The binder covers a mostly helical surface of an endonuclease from Bacillaceae, where leucines, isoleucines and a tyrosine lie among polar and charged side chains, with a short stretch of strand at one edge.

Target sequence: MYVLIGAVIIFIAHKVYRKKTQSKIDEKLRNSNINEIDKMDGDKFEEYLGSLFIALGYDTEVTKTSGDQGADLILRKNGNVIVVQAKRYSYNVGNSAVQEIFTAKNFYGANDAWVVTNSYFTKSAQELAKVNEVKLIDREQLIELSLQSLQIL

Starting minibinder, 91 residues: SEDETKKAFRKVMAAVKNLAFVKKQLANEEAENDPDEDVIKIIKRRARRTYKKLKANYKDWARRMKARGAKEDDEQKKVRKRYLAYKKEFE

Predicted starting complex, target first:
């Protein structure tokens, strides 16, 4: 009787230990990914996103700065065309990024429009994106995408 | 086609950059005052998976270049050199 109770306690303690250890490892990897991204300038960030989305299975083109009609990247997958605005900021991303990519979506006839940042979005930008069906990928979501590009899930 | 060959090359470039990124993460963890061996093991496993993707992408691109009789430009030569260095490291 006491042997079975002791085995259950040991099993539970082991599961709690493993979950806590895995959480610490995940945190270190997340911080390592975002720290490298934060060191990039805007041009390097766009190239990084190009490599990231290729690894995630998109046919990806990084557009030229001039004459590109407001999209930093164009993604294609399964017949979908997605225009992307990339913002590598130390501060929150505002409405202008949402406005720019919405205009680019219409110009390219794209199915979707995204704004991707290593930072966060202002409340105003979130509201404008919601109304215009623009997808916002903030710091936390970018970290998740970066980890996915390096793993089988 | 020439467009498909360019797509294949972009995949090689992406895989080279991704492997370089993972290798930098490994170097950073190994340089910590108290390196976490579980984290190092995970990063090393990711590096091997990323190398496998690079190898597959490189073989596809190289095959397409040969089939078209195409000559490598300077950027492509640099990428080939990076691939060969990684191949020596991982194989």
């Amino acid at each position: 009787m006491y042997v079975l109770i002791g085995a259950v306690i040991i099993f539970i303690a082991h599961k709690v230990y493993r979950k806590k250890t895995q959480s610490k490892i995940d945190e270190k990897l997340r911080n390592s990914n975002i720290n490298e991204i934060d060191k990039m300038d805007g041009d390097k960030f766009e190239e990084y996103l190009g490599s990231l989305f290729i690894a995630l299975g998109y046919d990806t083109e990084v557009t030229k700065t001039s004459g590109d009609q407001g999209a930093d990247l164009i993604l294609r997958k399964n017949g979908n065309v997605i225009v992307v605005q990339a913002k590598r900021y130390s501060y929150n991303v505002g409405n202008s990024a949402v406005q720019e990519i919405f205009t680019a979506k219409n110009f390219y006839g794209a199915n979707d429009a995204w704004v991707v940042t290593n930072s966060y979005f202002t409340k105003s930008a979130q509201e404008l994106a919601k109304v215009n069906e623009v997808k916002l990928i903030d710091r936390e979501q970018l970290i998740e995408l970066s980890l996915q590009s390096l793993q089988i899930l | 086609s020439e467009d498909e060959t360019k797509k294949a090359f972009r995949k090689v470039m992406a895989a080279v950059k991704n492997l370089a990124f993972v290798k930098k993460q490994l170097a950073n963890e190994e340089a910590e005052n108290d390196p976490d061996e579980d984290v190092i093991k995970i990063i090393k496993r990711r590096a091997r998976r990323t190398y496998k993707k690079l190898k597959a992408n490189y073989k596809d691109w190289a095959r397409r270049m040969k089939a078209r009789g195409a000559k490598e430009d300077d950027e492509q030569k640099k990428v080939r050199k990076r691939y060969l260095a990684y191949k020596k490291e991982f194989e």

All structures and outcomes here are computed, not measured. Each round changes the baseline, the best design so far, and is compared with it.

## Round 1: Phe21Glu/Glu29Trp

In the binder's first helix, Phe21 rests against target Asn33, Glu36, Tyr48 and Leu150, while Glu29 forms a salt bridge with target Lys28. Is Phe21Glu/Glu29Trp worth pursuing for binding?

Prediction: No, it is expected to bind worse.

The variant cannot be placed reliably on the target. Losing either the aromatic packing or the salt bridge could be responsible.

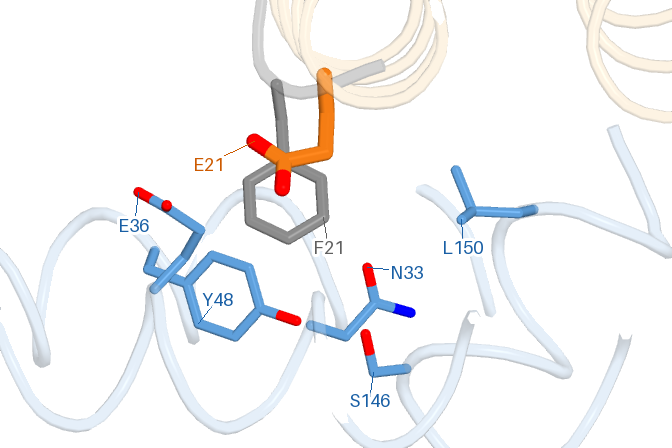
Phe21Glu, with the old side chain gray, the new one orange, and target residues including Asn33, Glu36, Tyr48 and Leu150 blue. The close-ups each come from a single predicted structure, whose polar contacts are dashed; the text counts only contacts that most of the models share.

## Round 2: Phe21Arg

Phe21Arg replaces only the ring lying against target Tyr48 and its neighbors. What is the impact on binding strength?

Prediction: Computed binding strength decreases.

No dependable bound structure emerges. Arginine's charged tip is probably a poor substitute for a ring in this partly hydrophobic site.

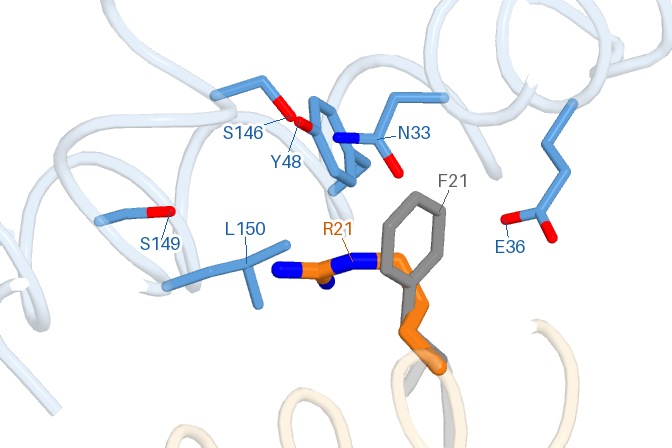
Phe21Arg near target Asn33, Glu36, Tyr48 and Leu150.

## Round 3: Phe21Asp/Asn28Val

Binder Phe21 and Asn28 both meet target Glu36, the latter through a hydrogen bond. Does Phe21Asp/Asn28Val make the binder stickier?

Prediction: No, it is modelled as less sticky.

The new contacts are uncertain. Aspartate may repel target Glu36, and valine's side chain cannot hydrogen-bond, but their effects are not separated here.

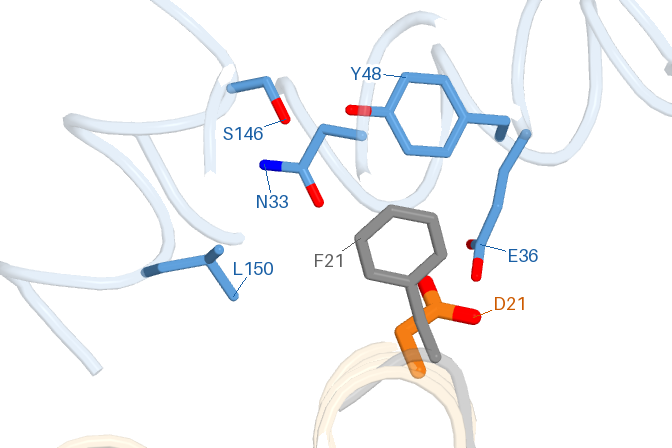
Phe21Asp near target Asn33, Glu36, Tyr48 and Leu150.

## Round 4: Ile43His/Thr50Leu

In the binder's second helix, Ile43 touches target Leu29, while Thr50 has no consistent partner. What does Ile43His/Thr50Leu do to affinity?

Prediction: It raises predicted affinity greatly, and both changes enter the baseline.

Leu50 packs against target Leu153, while His43 only grazes target Leu29 and Ser32. Binder Asn18 and Gln25 gain hydrogen bonds to target Ser51 and Ser32, respectively. Binder Lys24 loses its salt bridge to target Glu36, and binder Ile42 leaves target Ile25. The new leucine pairing plausibly helps, though neither change is tested alone.

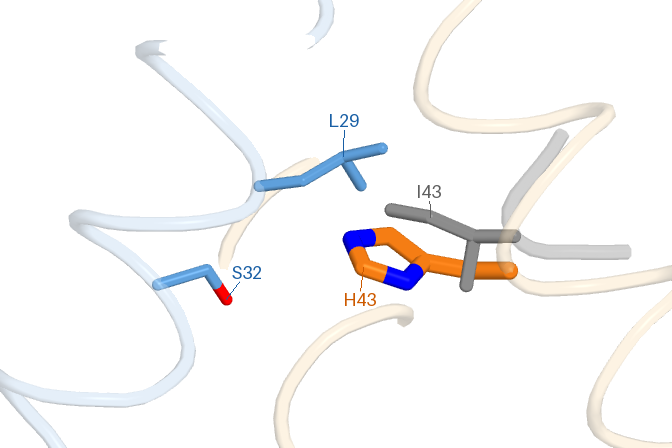
Ile43His beside target Leu29 and Ser32.

## Round 5: Ala14Thr/Gln25Ser

In the binder's first helix, Ala14 sits against target Ser51 and Ile54, and Gln25 hydrogen-bonds to target Ser32 and Asn33. What does Ala14Thr/Gln25Ser do to the interaction?

Prediction: It loosens the modelled interaction sharply.

The binder's placement becomes uncertain. Threonine may fit poorly beside target Ile54, or serine may be too short to reach glutamine's partners.

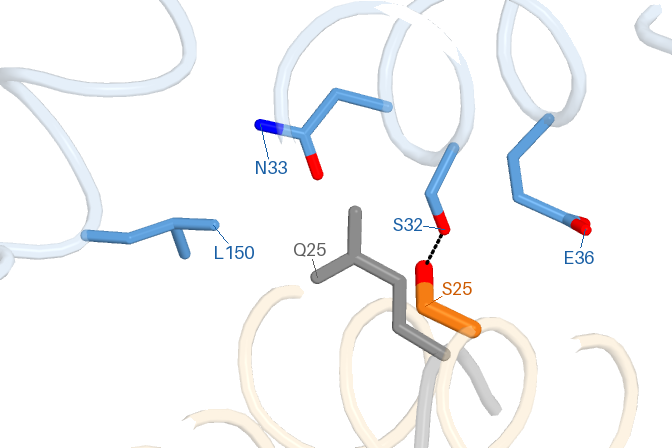
Gln25Ser near target Ser32, Asn33, Glu36 and Leu150.

## Round 6: Asp36Asn/Ile42Leu

Asp36, in a binder loop, forms a salt bridge with target Lys28, and binder Ile42 touches target Leu29. Is binding tighter, looser or the same with Asp36Asn/Ile42Leu?

Prediction: Looser, as computed.

Both new residues still touch those partners, but neutral Asn36 cannot form the bridge, which passes to binder Glu29. Binder Asn18 also loses its hydrogen bonds to target Ser51. Either loss could contribute.

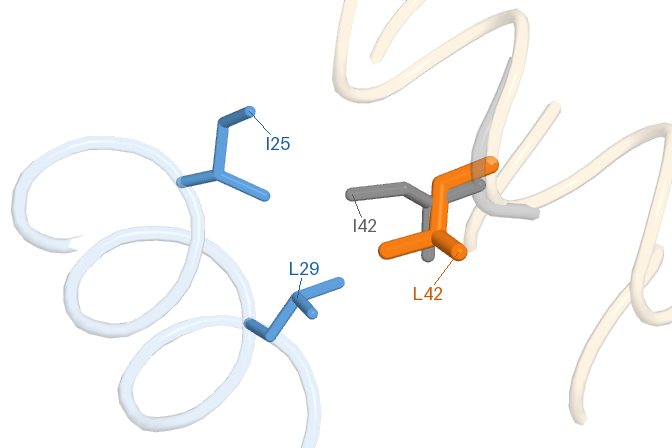
Ile42Leu beside target Ile25 and Leu29.

## Round 7: Ala14Asn

Binder Ala14 sets its methyl group against target Ser51 and Ile54. Is Ala14Asn worth pursuing for binding?

Prediction: No, it is expected to bind far worse.

No trustworthy arrangement of the complex results. A polar amide may be costly to bury against the target's isoleucine.

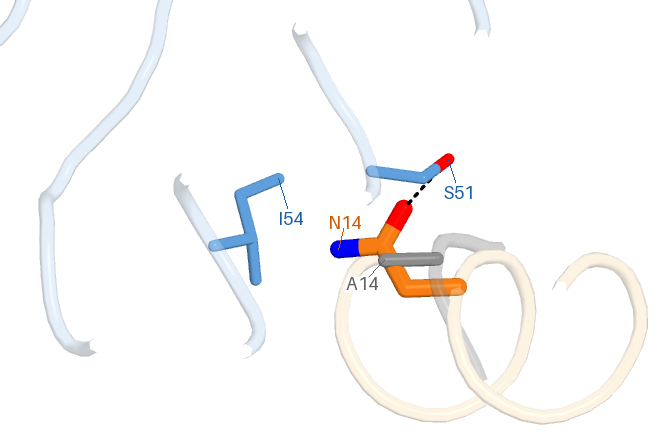
Ala14Asn beside target Ser51 and Ile54.

## Round 8: Lys7Asn/Lys24Glu

On the binder's first helix, Lys7 lies against target Asp59, and Lys24 brushes target Glu36. How does Lys7Asn/Lys24Glu affect binding strength?

Prediction: Modelled binding strength decreases.

Asn7 scarcely reaches target Asp59, and Glu24 brings a like charge against target Glu36. Binder Arg10 loses its bonds to target Asp59 and Thr60, and binder Asn18 loses a hydrogen bond to target Ser51, although binder Glu29 pairs with target Lys28. A poorer charge match is the likely cause.

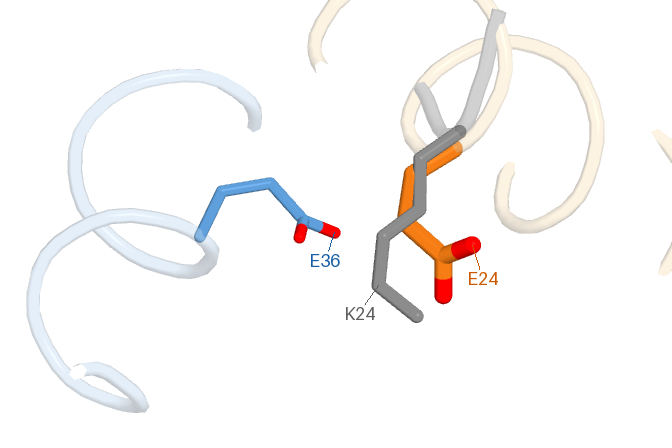
Lys24Glu beside target Glu36.

## Round 9: Phe21Asp

Binder Phe21 now nestles among target Asn33, Glu36, Met40 and Tyr48. Does Phe21Asp alone make the binder stickier?

Prediction: No, it is computed to be much less sticky.

Its contacts cannot be assigned with confidence. As with glutamate and arginine, a charged group probably cannot replace the ring's packing.

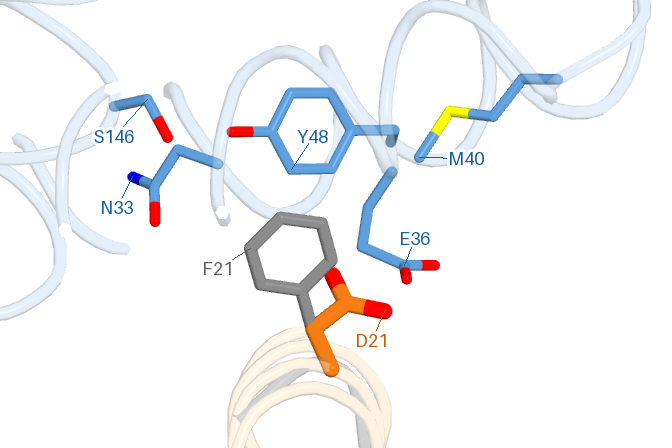
Phe21Asp laid onto the baseline's pose, near target Asn33, Glu36, Met40 and Tyr48.

## Round 10: Lys17Asn

Lys17, in the binder's first helix, forms a salt bridge with target Glu47. What does Lys17Asn do to affinity?

Prediction: It raises predicted affinity and joins the baseline.

Asn17 hydrogen-bonds to target Glu47 and Ser51, while binder Asn18 gives up its bond to that serine's side chain. The short amide may suit this polar spot better than a flexible lysine.

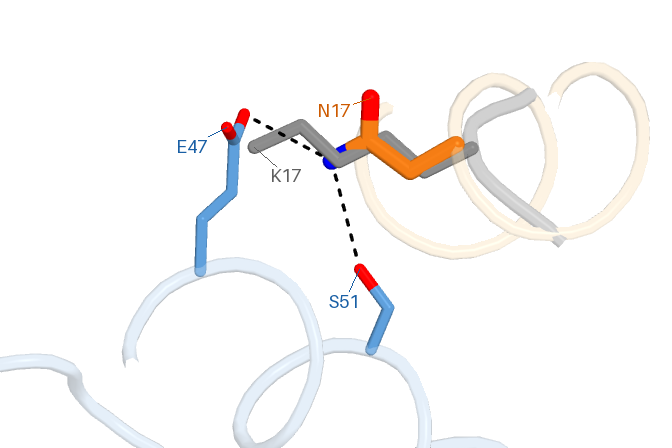
Lys17Asn beside target Glu47 and Ser51.

## Round 11: Asn18Leu

Next along the binder's helix, Asn18 touches target Ser51 and hydrogen-bonds to its backbone. What does Asn18Leu do to the interaction?

Prediction: It tightens the modelled interaction and is carried forward.

Leu18 packs against target Tyr48 and Ser51, and burying nonpolar surface probably outweighs the lost hydrogen bond. Binder Gln25 also gains a bond to the backbone of target Ser32, and the salt bridge to target Lys28 shifts from binder Asp36 to Glu29.

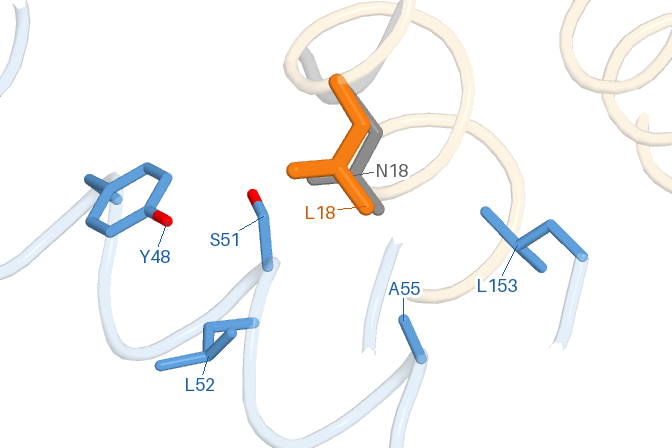
Asn18Leu among target Tyr48, Ser51, Leu52, Ala55 and Leu153.

## Round 12: Lys11Met

Lys11, in the binder's first helix, only skims target Ile54. Does Lys11Met give tighter, looser or the same binding?

Prediction: About the same, as computed, so the baseline stays.

Met11 makes equally slight contact, suggesting that this position is peripheral.

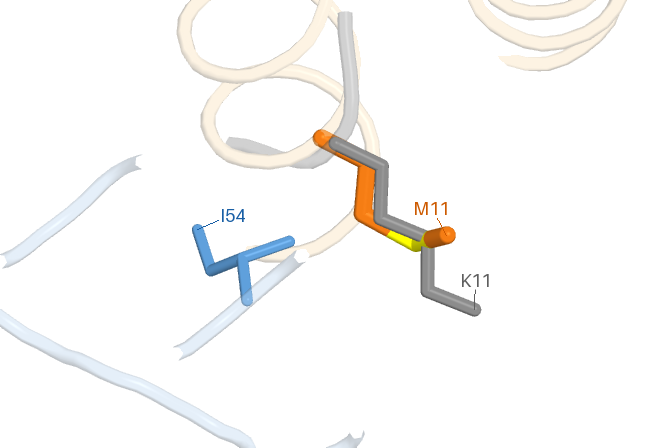
Lys11Met near target Ile54.

## Round 13: Arg49Glu

Arg49, in the binder's second helix, leans on target Leu153. Is Arg49Glu worth pursuing?

Prediction: Not for binding, which is expected to be essentially unchanged.

Glu49 keeps that contact, while target Lys28 switches its salt bridge back to binder Asp36. The packing probably relies on side-chain carbons more than on charge.

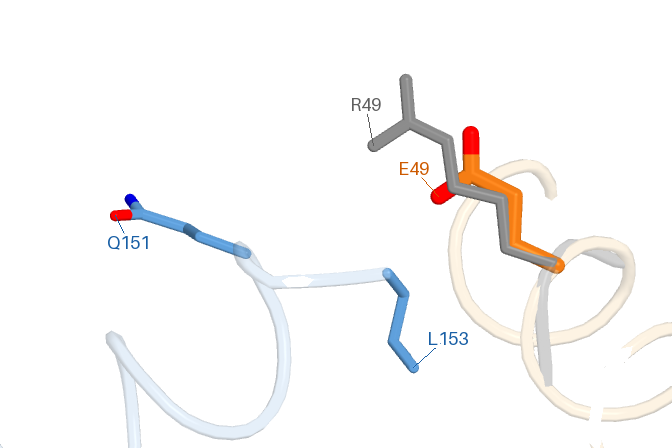
Arg49Glu near target Gln151 and Leu153.

## Round 14: Ala14Met

Binder Ala14 still touches target Ser51 and Ile54. What is the impact of Ala14Met on binding strength?

Prediction: Computed strength is largely unaffected, and alanine stays.

Met14 keeps both partners and reaches target Ala55 and Leu153, but binder Arg49 loses contact with that leucine, perhaps offsetting the gain. Since methionine fits, asparagine's problem is more likely polarity or shape than size.

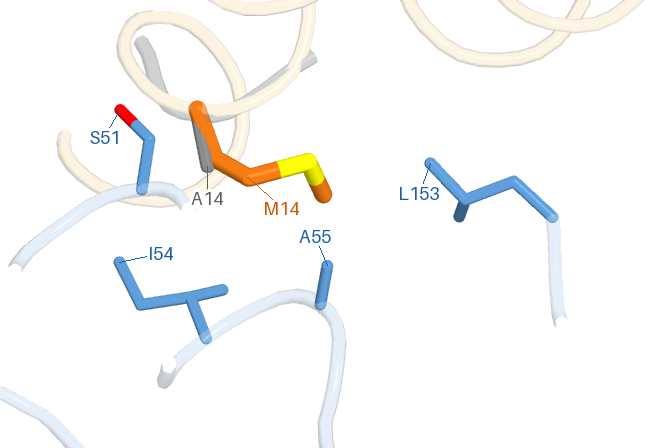
Ala14Met among target Ser51, Ile54, Ala55 and Leu153.

## Round 15: Met13Leu/Lys24Asn

In the binder's first helix, Met13 grazes target Glu47 and Ser51, and Lys24 rests on target Glu36. Does Met13Leu/Lys24Asn make the binder stickier?

Prediction: No, it is modelled as about equally sticky and is not kept.

Both new residues touch those partners only lightly. Binder Gln25 loses its bond to the backbone of target Ser32, and binder Asp36 replaces Glu29 in pairing with target Lys28. Neither original side chain appears essential.

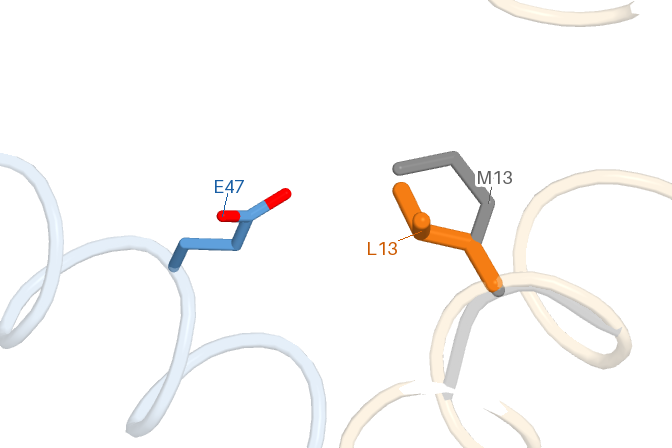
Met13Leu near target Glu47.

## What the target wants

The best design carries Lys17Asn/Asn18Leu/Ile43His/Thr50Leu. It is predicted to bind far better than the start, with a confidently modelled interface.

Final sequence: SEDETKKAFRKVMAAVNLLAFVKKQLANEEAENDPDEDVIKIHKRRARRLYKKLKANYKDWARRMKARGAKEDDEQKKVRKRYLAYKKEFE

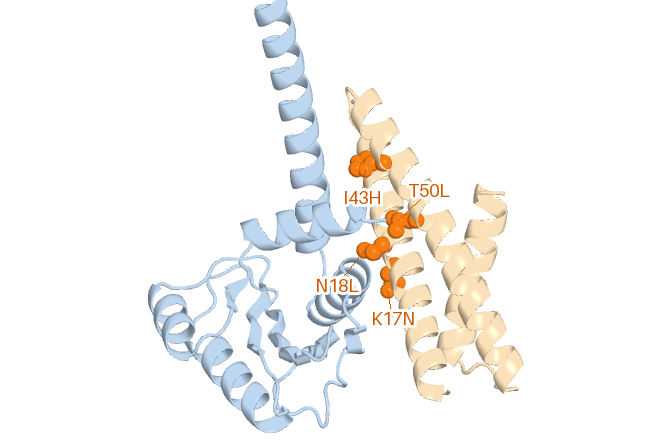
The final complex, with the target pale blue, the binder pale orange and side chains that differ from the start as orange spheres.

The predictions favor a nonpolar core on the binder's first helix: aromatic Phe21 and aliphatic Leu18 against target Tyr48, and alanine or methionine at position 14 against target Ile54. Beside that core, they prefer a short amide at position 17 for target Glu47 and Ser51. On the second helix they favor His43 and Leu50 as a pair, with the leucine meeting target Leu153.

Combined changes give less direct support for keeping binder Lys7 and Arg10 near the target's acidic strand, binder Gln25 near target Ser32 and Asn33, and binder Asp36 near target Lys28. Binder positions 11, 13 and 49 tolerate the changes tried. The predictions disfavor charge at position 21, asparagine and possibly other polar residues at 14, and probably an acid at 24 facing target Glu36.